# Fitting a nanobody to a DUF3168 protein from Methylovulum

The site on this DUF3168 domain-containing protein from Methylovulum poses a mixed chemical problem. Its strands offer backbone hydrogen-bonding groups beside leucine, methionine and valine side chains, while a neighbouring helical stretch presents proline, tyrosine and lysine. A binder has to cover the greasy surfaces without leaving polar groups cut off from water and unpartnered.

Target sequence: MAPDLMLETVAWSFKEPLPDSPAALIDAISVYYAEINAPEPFDKALLASTSPFKHLAVRYKCWLPQTNEQNQVLEWGMVEMTASIDGDGKWLTYADILWQLHKAVYPYLKNTDHHYFEGLELTGESPEGATEYTVWLGS

Starting nanobody sequence: QVQLQESGGGLVQAGGSLRLSCAASGSIDSDYLFGWYRQAPGKQRELVAVIFDTQKAYADSVKGRFTISRDNAKNTVYLQMDSLRPEDTAVYYCNAFNLEDDSEDYWGQGTQVTVSS

Here is the predicted structure of the unmutated complex.
Amino acid sequence: MAPDLMLETVAWSFKEPLPDSPAALIDAISVYYAEINAPEPFDKALLASTSPFKHLAVRYKCWLPQTNEQNQVLEWGMVEMTASIDGDGKWLTYADILWQLHKAVYPYLKNTDHHYFEGLELTGESPEGATEYTVWLGS
Amino acid sequence: QVQLQESGGGLVQAGGSLRLSCAASGSIDSDYLFGWYRQAPGKQRELVAVIFDTQKAYADSVKGRFTISRDNAKNTVYLQMDSLRPEDTAVYYCNAFNLEDDSEDYWGQGTQVTVSS
Repeated sequence: MAPDLMLETVAWSFKEPLPDSPAALIDAISVYYAEINAPEPFDKALLASTSPFKHLAVRYKCWLPQTNEQNQVLEWGMVEMTASIDGDGKWLTYADILWQLHKAVYPYLKNTDHHYFEGLELTGESPEGATEYTVWLGS
Repeated sequence: QVQLQESGGGLVQAGGSLRLSCAASGSIDSDYLFGWYRQAPGKQRELVAVIFDTQKAYADSVKGRFTISRDNAKNTVYLQMDSLRPEDTAVYYCNAFNLEDDSEDYWGQGTQVTVSS
């Protein structure tokens, strides 16, 4: 059974530079926890543990410019992107999931108010049939 | 300095399929958000699908029927269009947009898709 919530206890910001790997992400989160004086300790063992997924989809909102034929921006439109997170045939660790999510959202979210990771909520199935989560983002 | 060339358009009966291709060439020195847009006569250009790395978005009107994909080795983006309807008739444009630098917004010349009933 897919859990209703994942990683909701992990503090992170997608505005942080993209770590080089899932292992580097665990180290970066440890540093981040110290920088924000987090009230609870970072659970590294959670991130290193194996999730119940070999692949999943994550939905997030971003804003893209809507342009006319003369490349003039008419408005900023909200778009719901779906990122595919894949273990390449292997079970994903939670670090793998969070790292691939960071990689996917980083270009869109690094310059926005809503870049704090607050967890993943089970919201259904993607058009391709993958279990789908929606990311919770805070400001 | 990025050139985009669409191909694969044509005339097809309703219920049929087409596959559009967008070959990107030139100085590709960033990772771009690639997209397909369409414009029917008398209407504004509208988003059909976008892809960046492995992440995708689709207009509601095409979800479940169209699939965007990318071949990084060939710098080519595809739009597989299935279960085509007459309302899909439009000129389809490929777009490459740099999320880091909004002055980099490249468009192809378009390819006509006509779906007959």

Every structure and effect described here comes from a prediction model's view of the interface, not from measurement. Residues are numbered sequentially along each chain, rather than by an antibody scheme.

At the outset, the nanobody's CDR2 lies along the target strand from Val79 to Ser84 and reaches the helix bearing Ala104, Pro107 and Tyr108. CDR1 meets target Leu64, and CDR3 meets target Pro65 and the helix. Each design is made from, and compared with, the current lead, initially the starting nanobody.

## CDR2 and its neighbours, between strand and helix

The first design, L33E/Q55F/L99E, ranks worse than the start. In the starting binder, Leu33 of CDR1 rests on target Leu64, and Leu99 of CDR3 covers target Pro107 and Tyr108. Gln55, in CDR2, hydrogen-bonds to target Tyr60 and the backbone of Ala104. The mutant cannot be placed reliably, so its contacts are unknown. Charges facing nonpolar surfaces and the loss of an amide are both plausible costs, but they cannot be separated here.

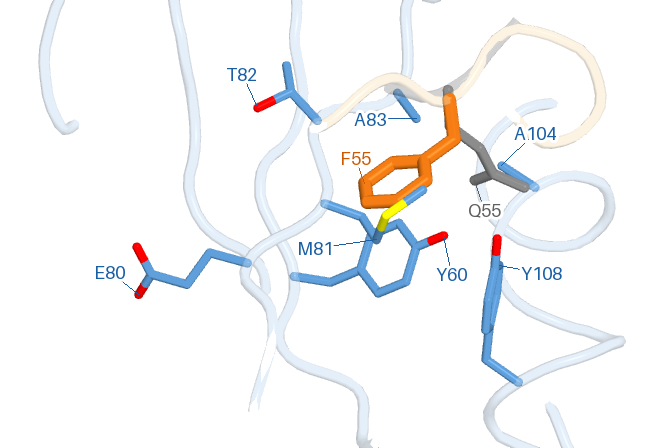
Q55F is laid onto the earlier pose near target Tyr60, Ala83 and Ala104, with the old side chain gray, the new one orange and target residues blue. These views use one predicted model apiece and draw its polar contacts as dashes; the description keeps to bonds found in a majority of the models.

F52L/D53W/T54V, all within CDR2, also ranks worse. Beforehand, binder Phe52 lies against target Pro107 and Tyr108, binder Asp53 has no lasting partner, and binder Thr54 hydrogen-bonds to the backbone of target Ser84. Valine cannot make that side-chain bond, and tryptophan adds considerable bulk to the loop. Without a dependable model of the new complex, however, no single mutation can be blamed.

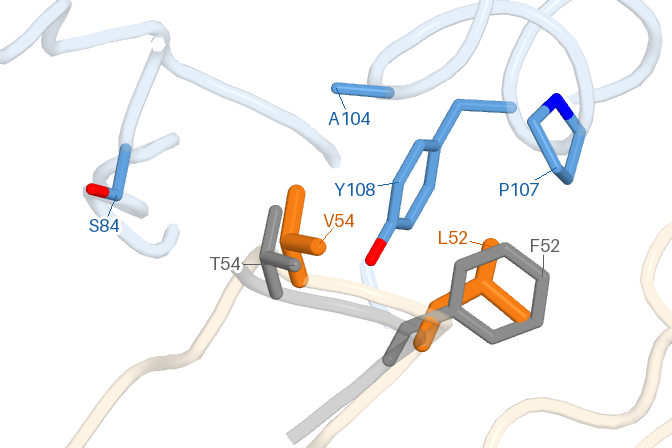
F52L and T54V are shown with target Ser84, Ala104, Pro107 and Tyr108.

With F52Q alone, the nanobody is predicted to bind far more tightly. The phenyl ring's packing against target Pro107 and Tyr108 gives way to a hydrogen bond from Gln52 to that tyrosine. Tyrosine offers a hydroxyl as well as a ring, and the result suggests that a directional polar contact suits this spot better than aromatic cover. This design becomes the current lead.

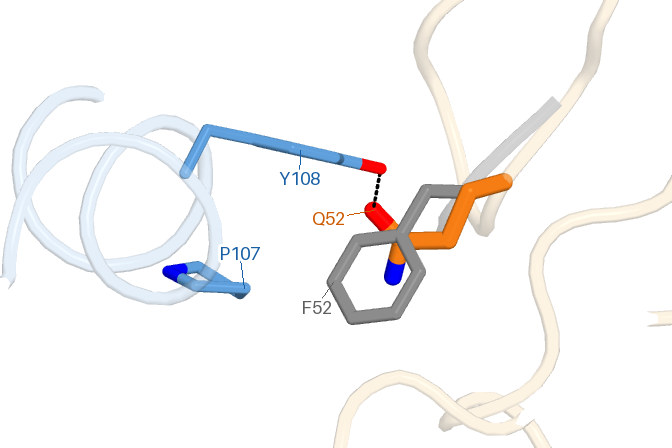
F52Q is shown beside target Pro107 and Tyr108.

Adding T54N ranks better again. In the current lead, binder Thr54 holds target Ser84 twice, through a main-chain pairing and through a bond from its side chain to the target backbone. Asn54 keeps only the main-chain pairing, while farther away binder Trp107 gains a hydrogen bond to target Asn71. The local contacts do not explain the gain, although asparagine is often comfortable in turns and may help shape the loop. T54N is carried forward.

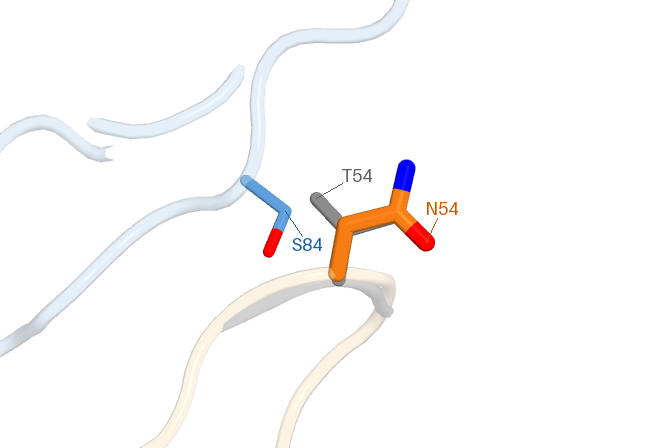
T54N is shown next to target Ser84.

## The hydrophobic patch at target Leu64 and Met81

V50I, in CDR2, is predicted to bind more weakly. Binder Val50 bridges target Leu64 and Met81, whereas Ile50 touches only the methionine, and binder Ala57 loses its contact with target Val79. Isoleucine is just one carbon larger, so the likely reading is a close fit in which extra volume nudges the surfaces out of register. Valine stays.

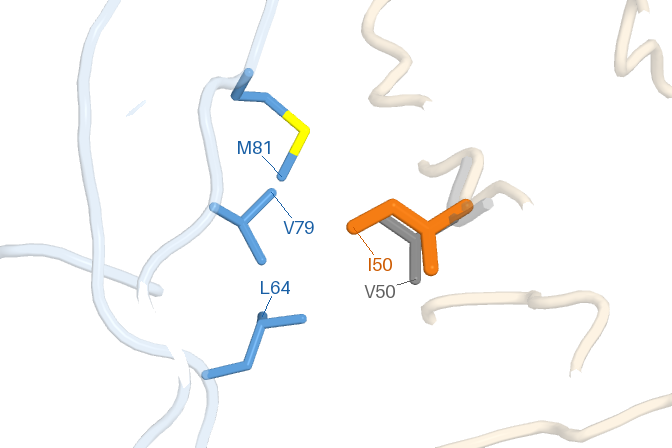
V50I is shown among target Leu64, Val79 and Met81.

The combination L33F/N54D/D105N ranks far worse. It alters all three binder loops: Leu33 had been against target Leu64, Asn54 had been paired with the backbone of target Ser84, and Asp105 had no consistent contact. The prediction gives no trustworthy arrangement for the mutant, so this design alone cannot distinguish the larger ring from the relocated negative charge.

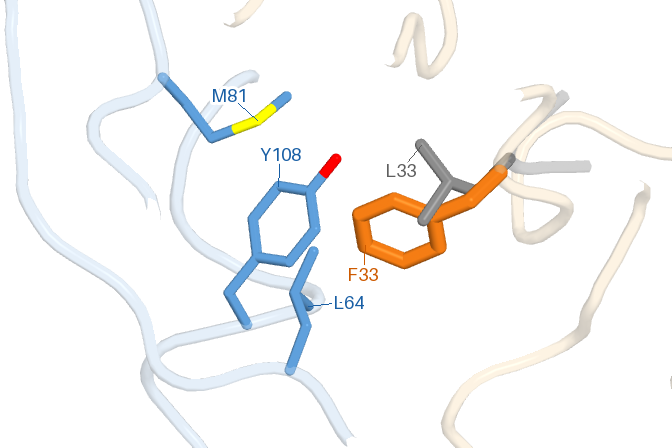
L33F, from the triple mutant, is shown with target Leu64, Met81 and Tyr108.

L33F on its own ranks far worse too. Binder Phe33 leans on target Tyr108 instead of Leu64, and the hydrogen bond from binder Gln52 to that tyrosine disappears. The ring seems to intrude on the neighbouring polar contact while giving up leucine's own. This mutation could therefore account for the preceding result, though that does not show the other two to be harmless.

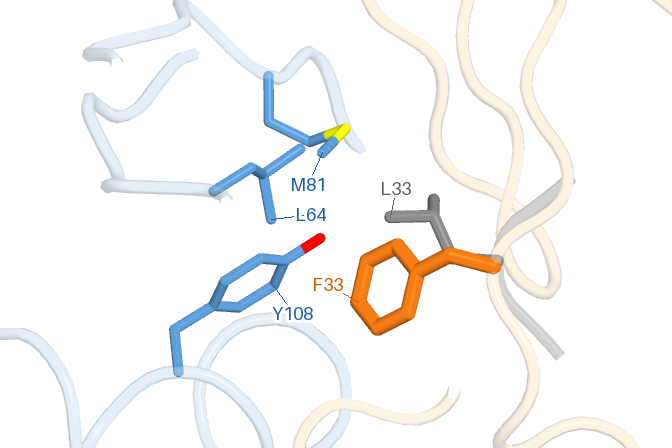
The single mutation L33F is shown with target Leu64, Met81 and Tyr108.

## CDR3 and the surface around target Pro65 and Tyr108

D102L/S103T/D105S is predicted to bind more tightly and becomes the current lead. None of the three original CDR3 residues holds a steady contact, and all three replacements do. Leu102 lies against target Pro65 and Tyr108, and Thr103 against target Val73 and Trp76. Ser105 hydrogen-bonds to target Thr67 and, through its backbone, to target Asn71.

Elsewhere, the backbone of binder framework residue Arg45 gains a bond to target Gln66, while binder Ala57 and Trp107 let go of target Val79 and Asn71, respectively. Removing two carboxylates, which are costly to take out of water, may let the loop settle onto this uncharged surface. The credit belongs to the three mutations as a set.

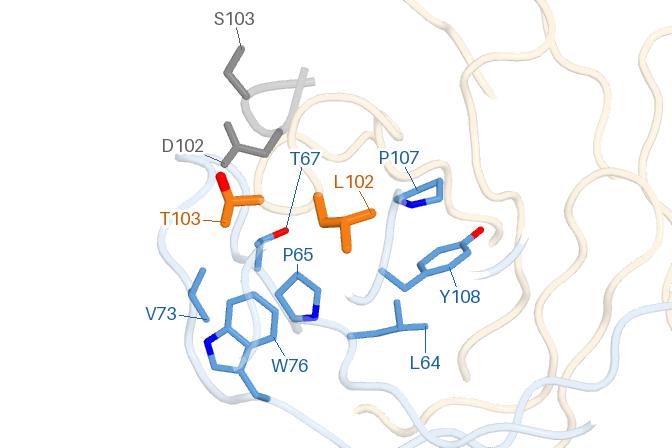
D102L and S103T are shown with the old binder laid onto the new pose, near target Pro65, Val73, Trp76 and Tyr108.

On this new background, L33F ranks worse. Binder Leu33 by now touches both target Leu64 and Tyr108, and Phe33 keeps both, so the differences lie around it. Binder Val50, Leu102 and Thr103 lose target Met81, Tyr108 and Val73, respectively. New contacts from binder Tyr37, Gln55 and Ala57 to target Gln66, Tyr108 and Val79 evidently do not compensate. In both backgrounds, the larger ring appears to fit only at its neighbours' expense.

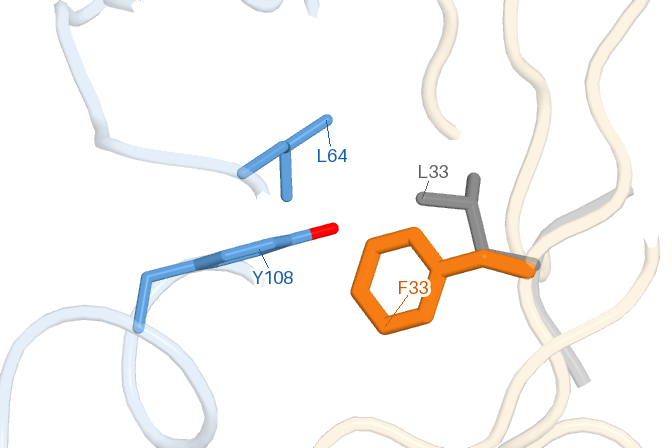
L33F is shown against target Leu64 and Tyr108.

L102F leaves the ranking about the same. Where binder Leu102 sits against target Pro65 and Tyr108, Phe102 only grazes target Pro65, Thr67 and Pro107. Binder Thr103 also comes away from target Val73 and Trp76, although binder Ala57 regains target Val79. The thinner packing does not explain the level outcome, but it suggests that these particular CDR3 contacts are dispensable. The current lead keeps leucine.

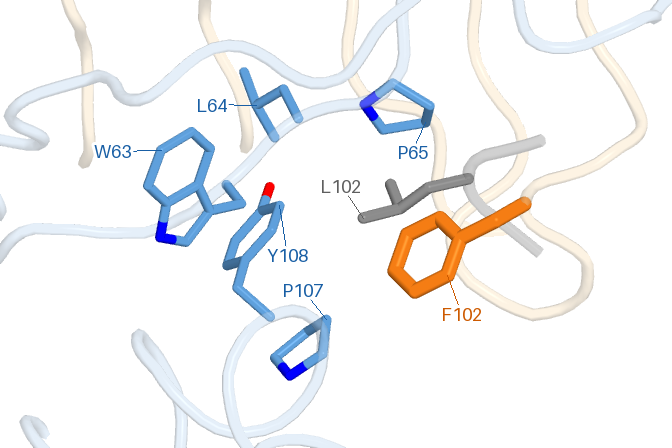
L102F is shown near target Pro65, Pro107 and Tyr108.

## The strand edge, target Tyr60 and the helix

K56I makes no appreciable difference to predicted binding. Lys56 in CDR2 pairs with target Thr82 backbone to backbone, and Ile56 does the same. A main-chain bond needs no particular side-chain group, which probably explains why such unlike residues serve equally well. The mutation is not carried forward.

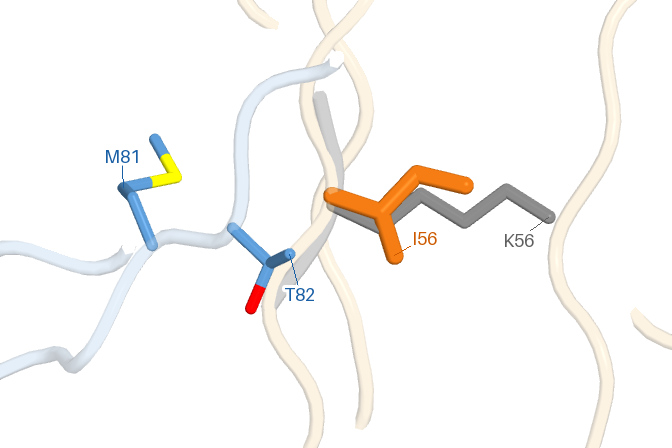
K56I is shown alongside target Met81 and Thr82.

One residue earlier, Q55H ranks far worse. Binder Gln55 nestles among target Tyr60, Met81, Ala83 and Ala104, with hydrogen bonds to Tyr60 and the Ala104 backbone. His55 still touches the two alanines but makes neither bond, and a new contact between binder Leu47 and target Val79 does not rescue it. Histidine is polar, but its rigid ring presumably cannot put a donor and an acceptor where the amide does.

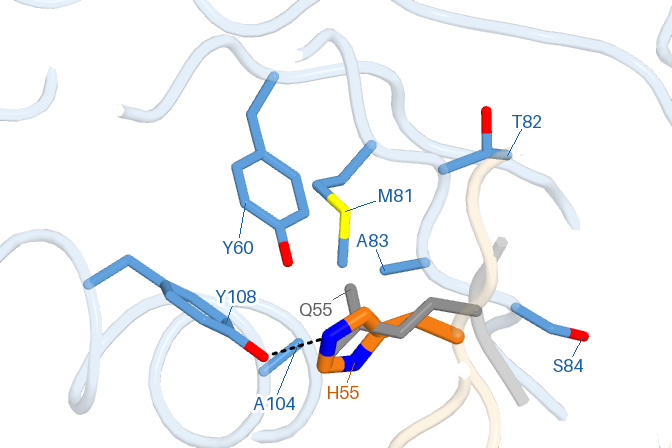
Q55H is shown among target Tyr60, Met81, Ala83 and Ala104.

Q55F is predicted to bind far more weakly, and the model finds no convincing way to seat it. A phenyl ring cannot reproduce the bonds from binder Gln55 to target Tyr60 and Ala104, and it may also be too bulky. This mutation was part of the first design, and here it proves damaging without the other two.

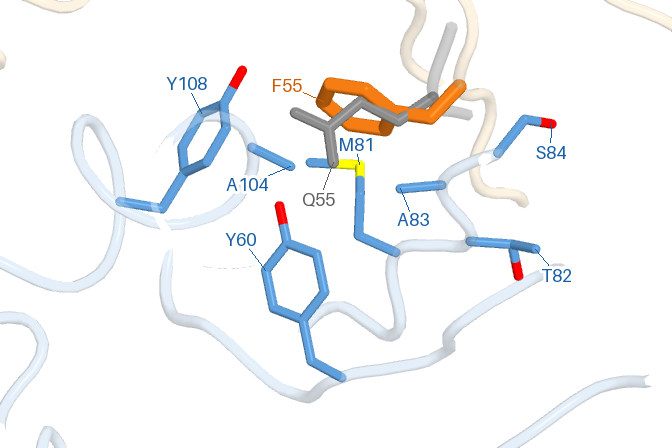
Q55F is laid onto the earlier pose, near target Tyr60, Met81, Ala83 and Ala104.

With E100A in CDR3, the ranking is essentially unchanged. Binder Glu100 forms a salt bridge with target Lys110 in the starting design, but in the current lead it only brushes the lysine, as does Ala100. There is apparently little left to lose by removing the charge. Glutamate remains.

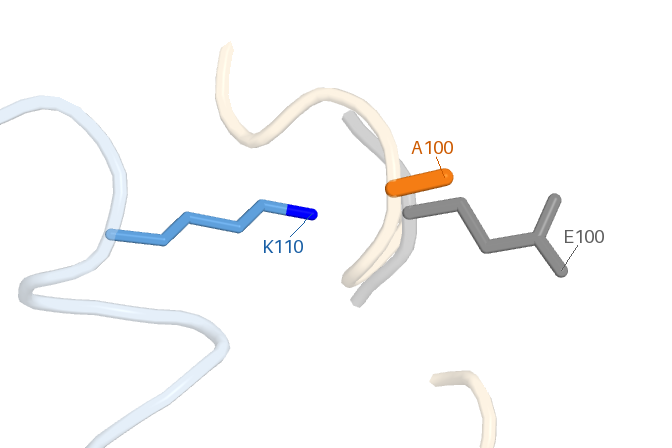
E100A is shown near target Lys110.

Back in CDR2, Q55D ranks far worse. Asp55 keeps a hydrogen bond to target Tyr60 and contact with Ala83, but loses the bond to the Ala104 backbone and the rest of glutamine's packing. Binder Gln52 and Asn54 also lose their bonds to target Tyr108 and Ser84, and binder Thr103 leaves target Trp76. A carboxylate cannot donate a hydrogen bond to a backbone carbonyl, and burying its charge here may unsettle the whole loop.

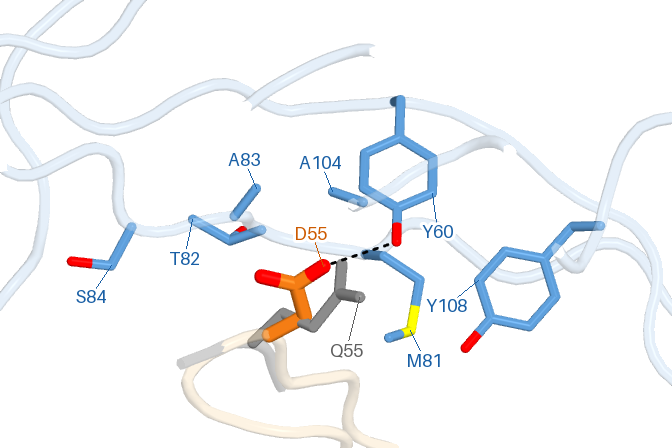
Q55D is shown with target Tyr60, Ala83, Ser84, Ala104 and Tyr108.

Q55N ranks about level with the current lead. Asn55 retains the hydrogen bonds to both target Tyr60 and the Ala104 backbone, though its packing shrinks to the tyrosine alone and binder Arg45 loses its bond to target Gln66. Asparagine is nearly the same size and shape as aspartate, so the contrast points to the neutral amide and its two bonds as mattering more than side-chain length. Glutamine stays in place.

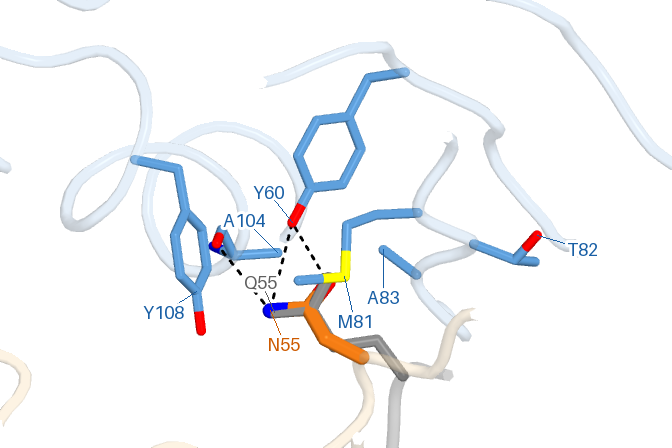
Q55N is shown among target Tyr60, Met81, Ala83 and Ala104.

Predicted binding is far weaker for V50G/K56A/L99F. In the current lead, binder Val50 spans target Leu64 and Met81, binder Lys56 pairs with the backbone of target Thr82, and binder Leu99 covers target Pro107 and Tyr108. The mutant's placement is too uncertain to read. Since position 56 tolerates isoleucine, suspicion falls more on a cavity at 50 or crowding at 99, but neither change is tested alone.

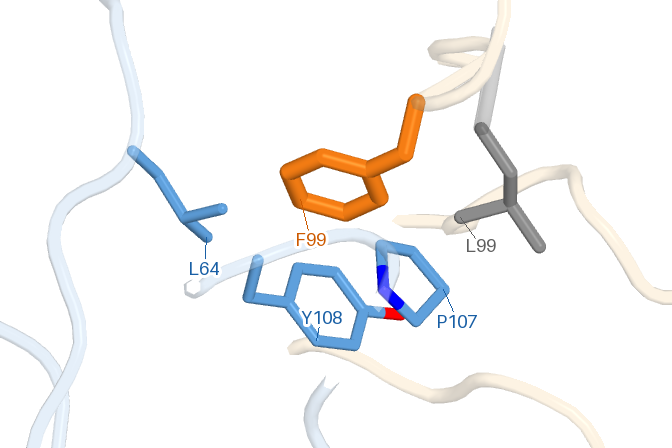
L99F is laid onto the earlier pose, beside target Leu64, Pro107 and Tyr108.

## The interface as a whole

The best design carries F52Q/T54N/D102L/S103T/D105S. It ranks far better than the starting nanobody, and its interface is predicted with confidence.

Final sequence: QVQLQESGGGLVQAGGSLRLSCAASGSIDSDYLFGWYRQAPGKQRELVAVIQDNQKAYADSVKGRFTISRDNAKNTVYLQMDSLRPEDTAVYYCNAFNLEDLTESYWGQGTQVTVSS

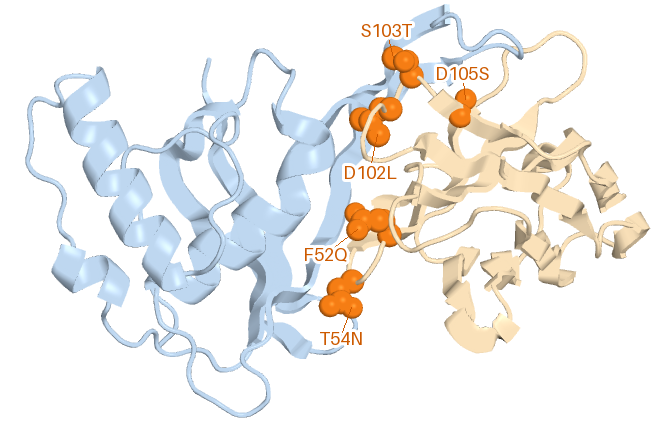
The whole final complex is shown with the target pale blue, the binder pale orange and the side chains that differ from the start as orange spheres.

The predictions favor a binder with two well-placed amides in CDR2. At binder position 55, glutamine or asparagine links target Tyr60 to the Ala104 backbone, whereas histidine, phenylalanine and aspartate all rank far worse. At position 52, a glutamine bonded to target Tyr108 is strongly preferred to phenylalanine. Positions 54 and 56 hold the target strand through their backbones, with asparagine favored over threonine at 54 and either lysine or isoleucine accepted at 56.

Around this polar centre, the predictions favor modest aliphatic side chains: binder Leu33 and Val50 on the target's Leu64 and Met81 patch. Extra bulk, as phenylalanine at 33 or isoleucine at 50, is best avoided. Binder Leu99 on the target helix is prudent to keep, although it is only ever changed alongside other residues.

In CDR3, the favored set is the uncharged Leu102, Thr103 and Ser105, with room for phenylalanine at 102 and no evident need for a charge at 100. Across the site, the models prefer close-fitting side chains and satisfied hydrogen bonds, and no design that adds an aromatic ring ranks better.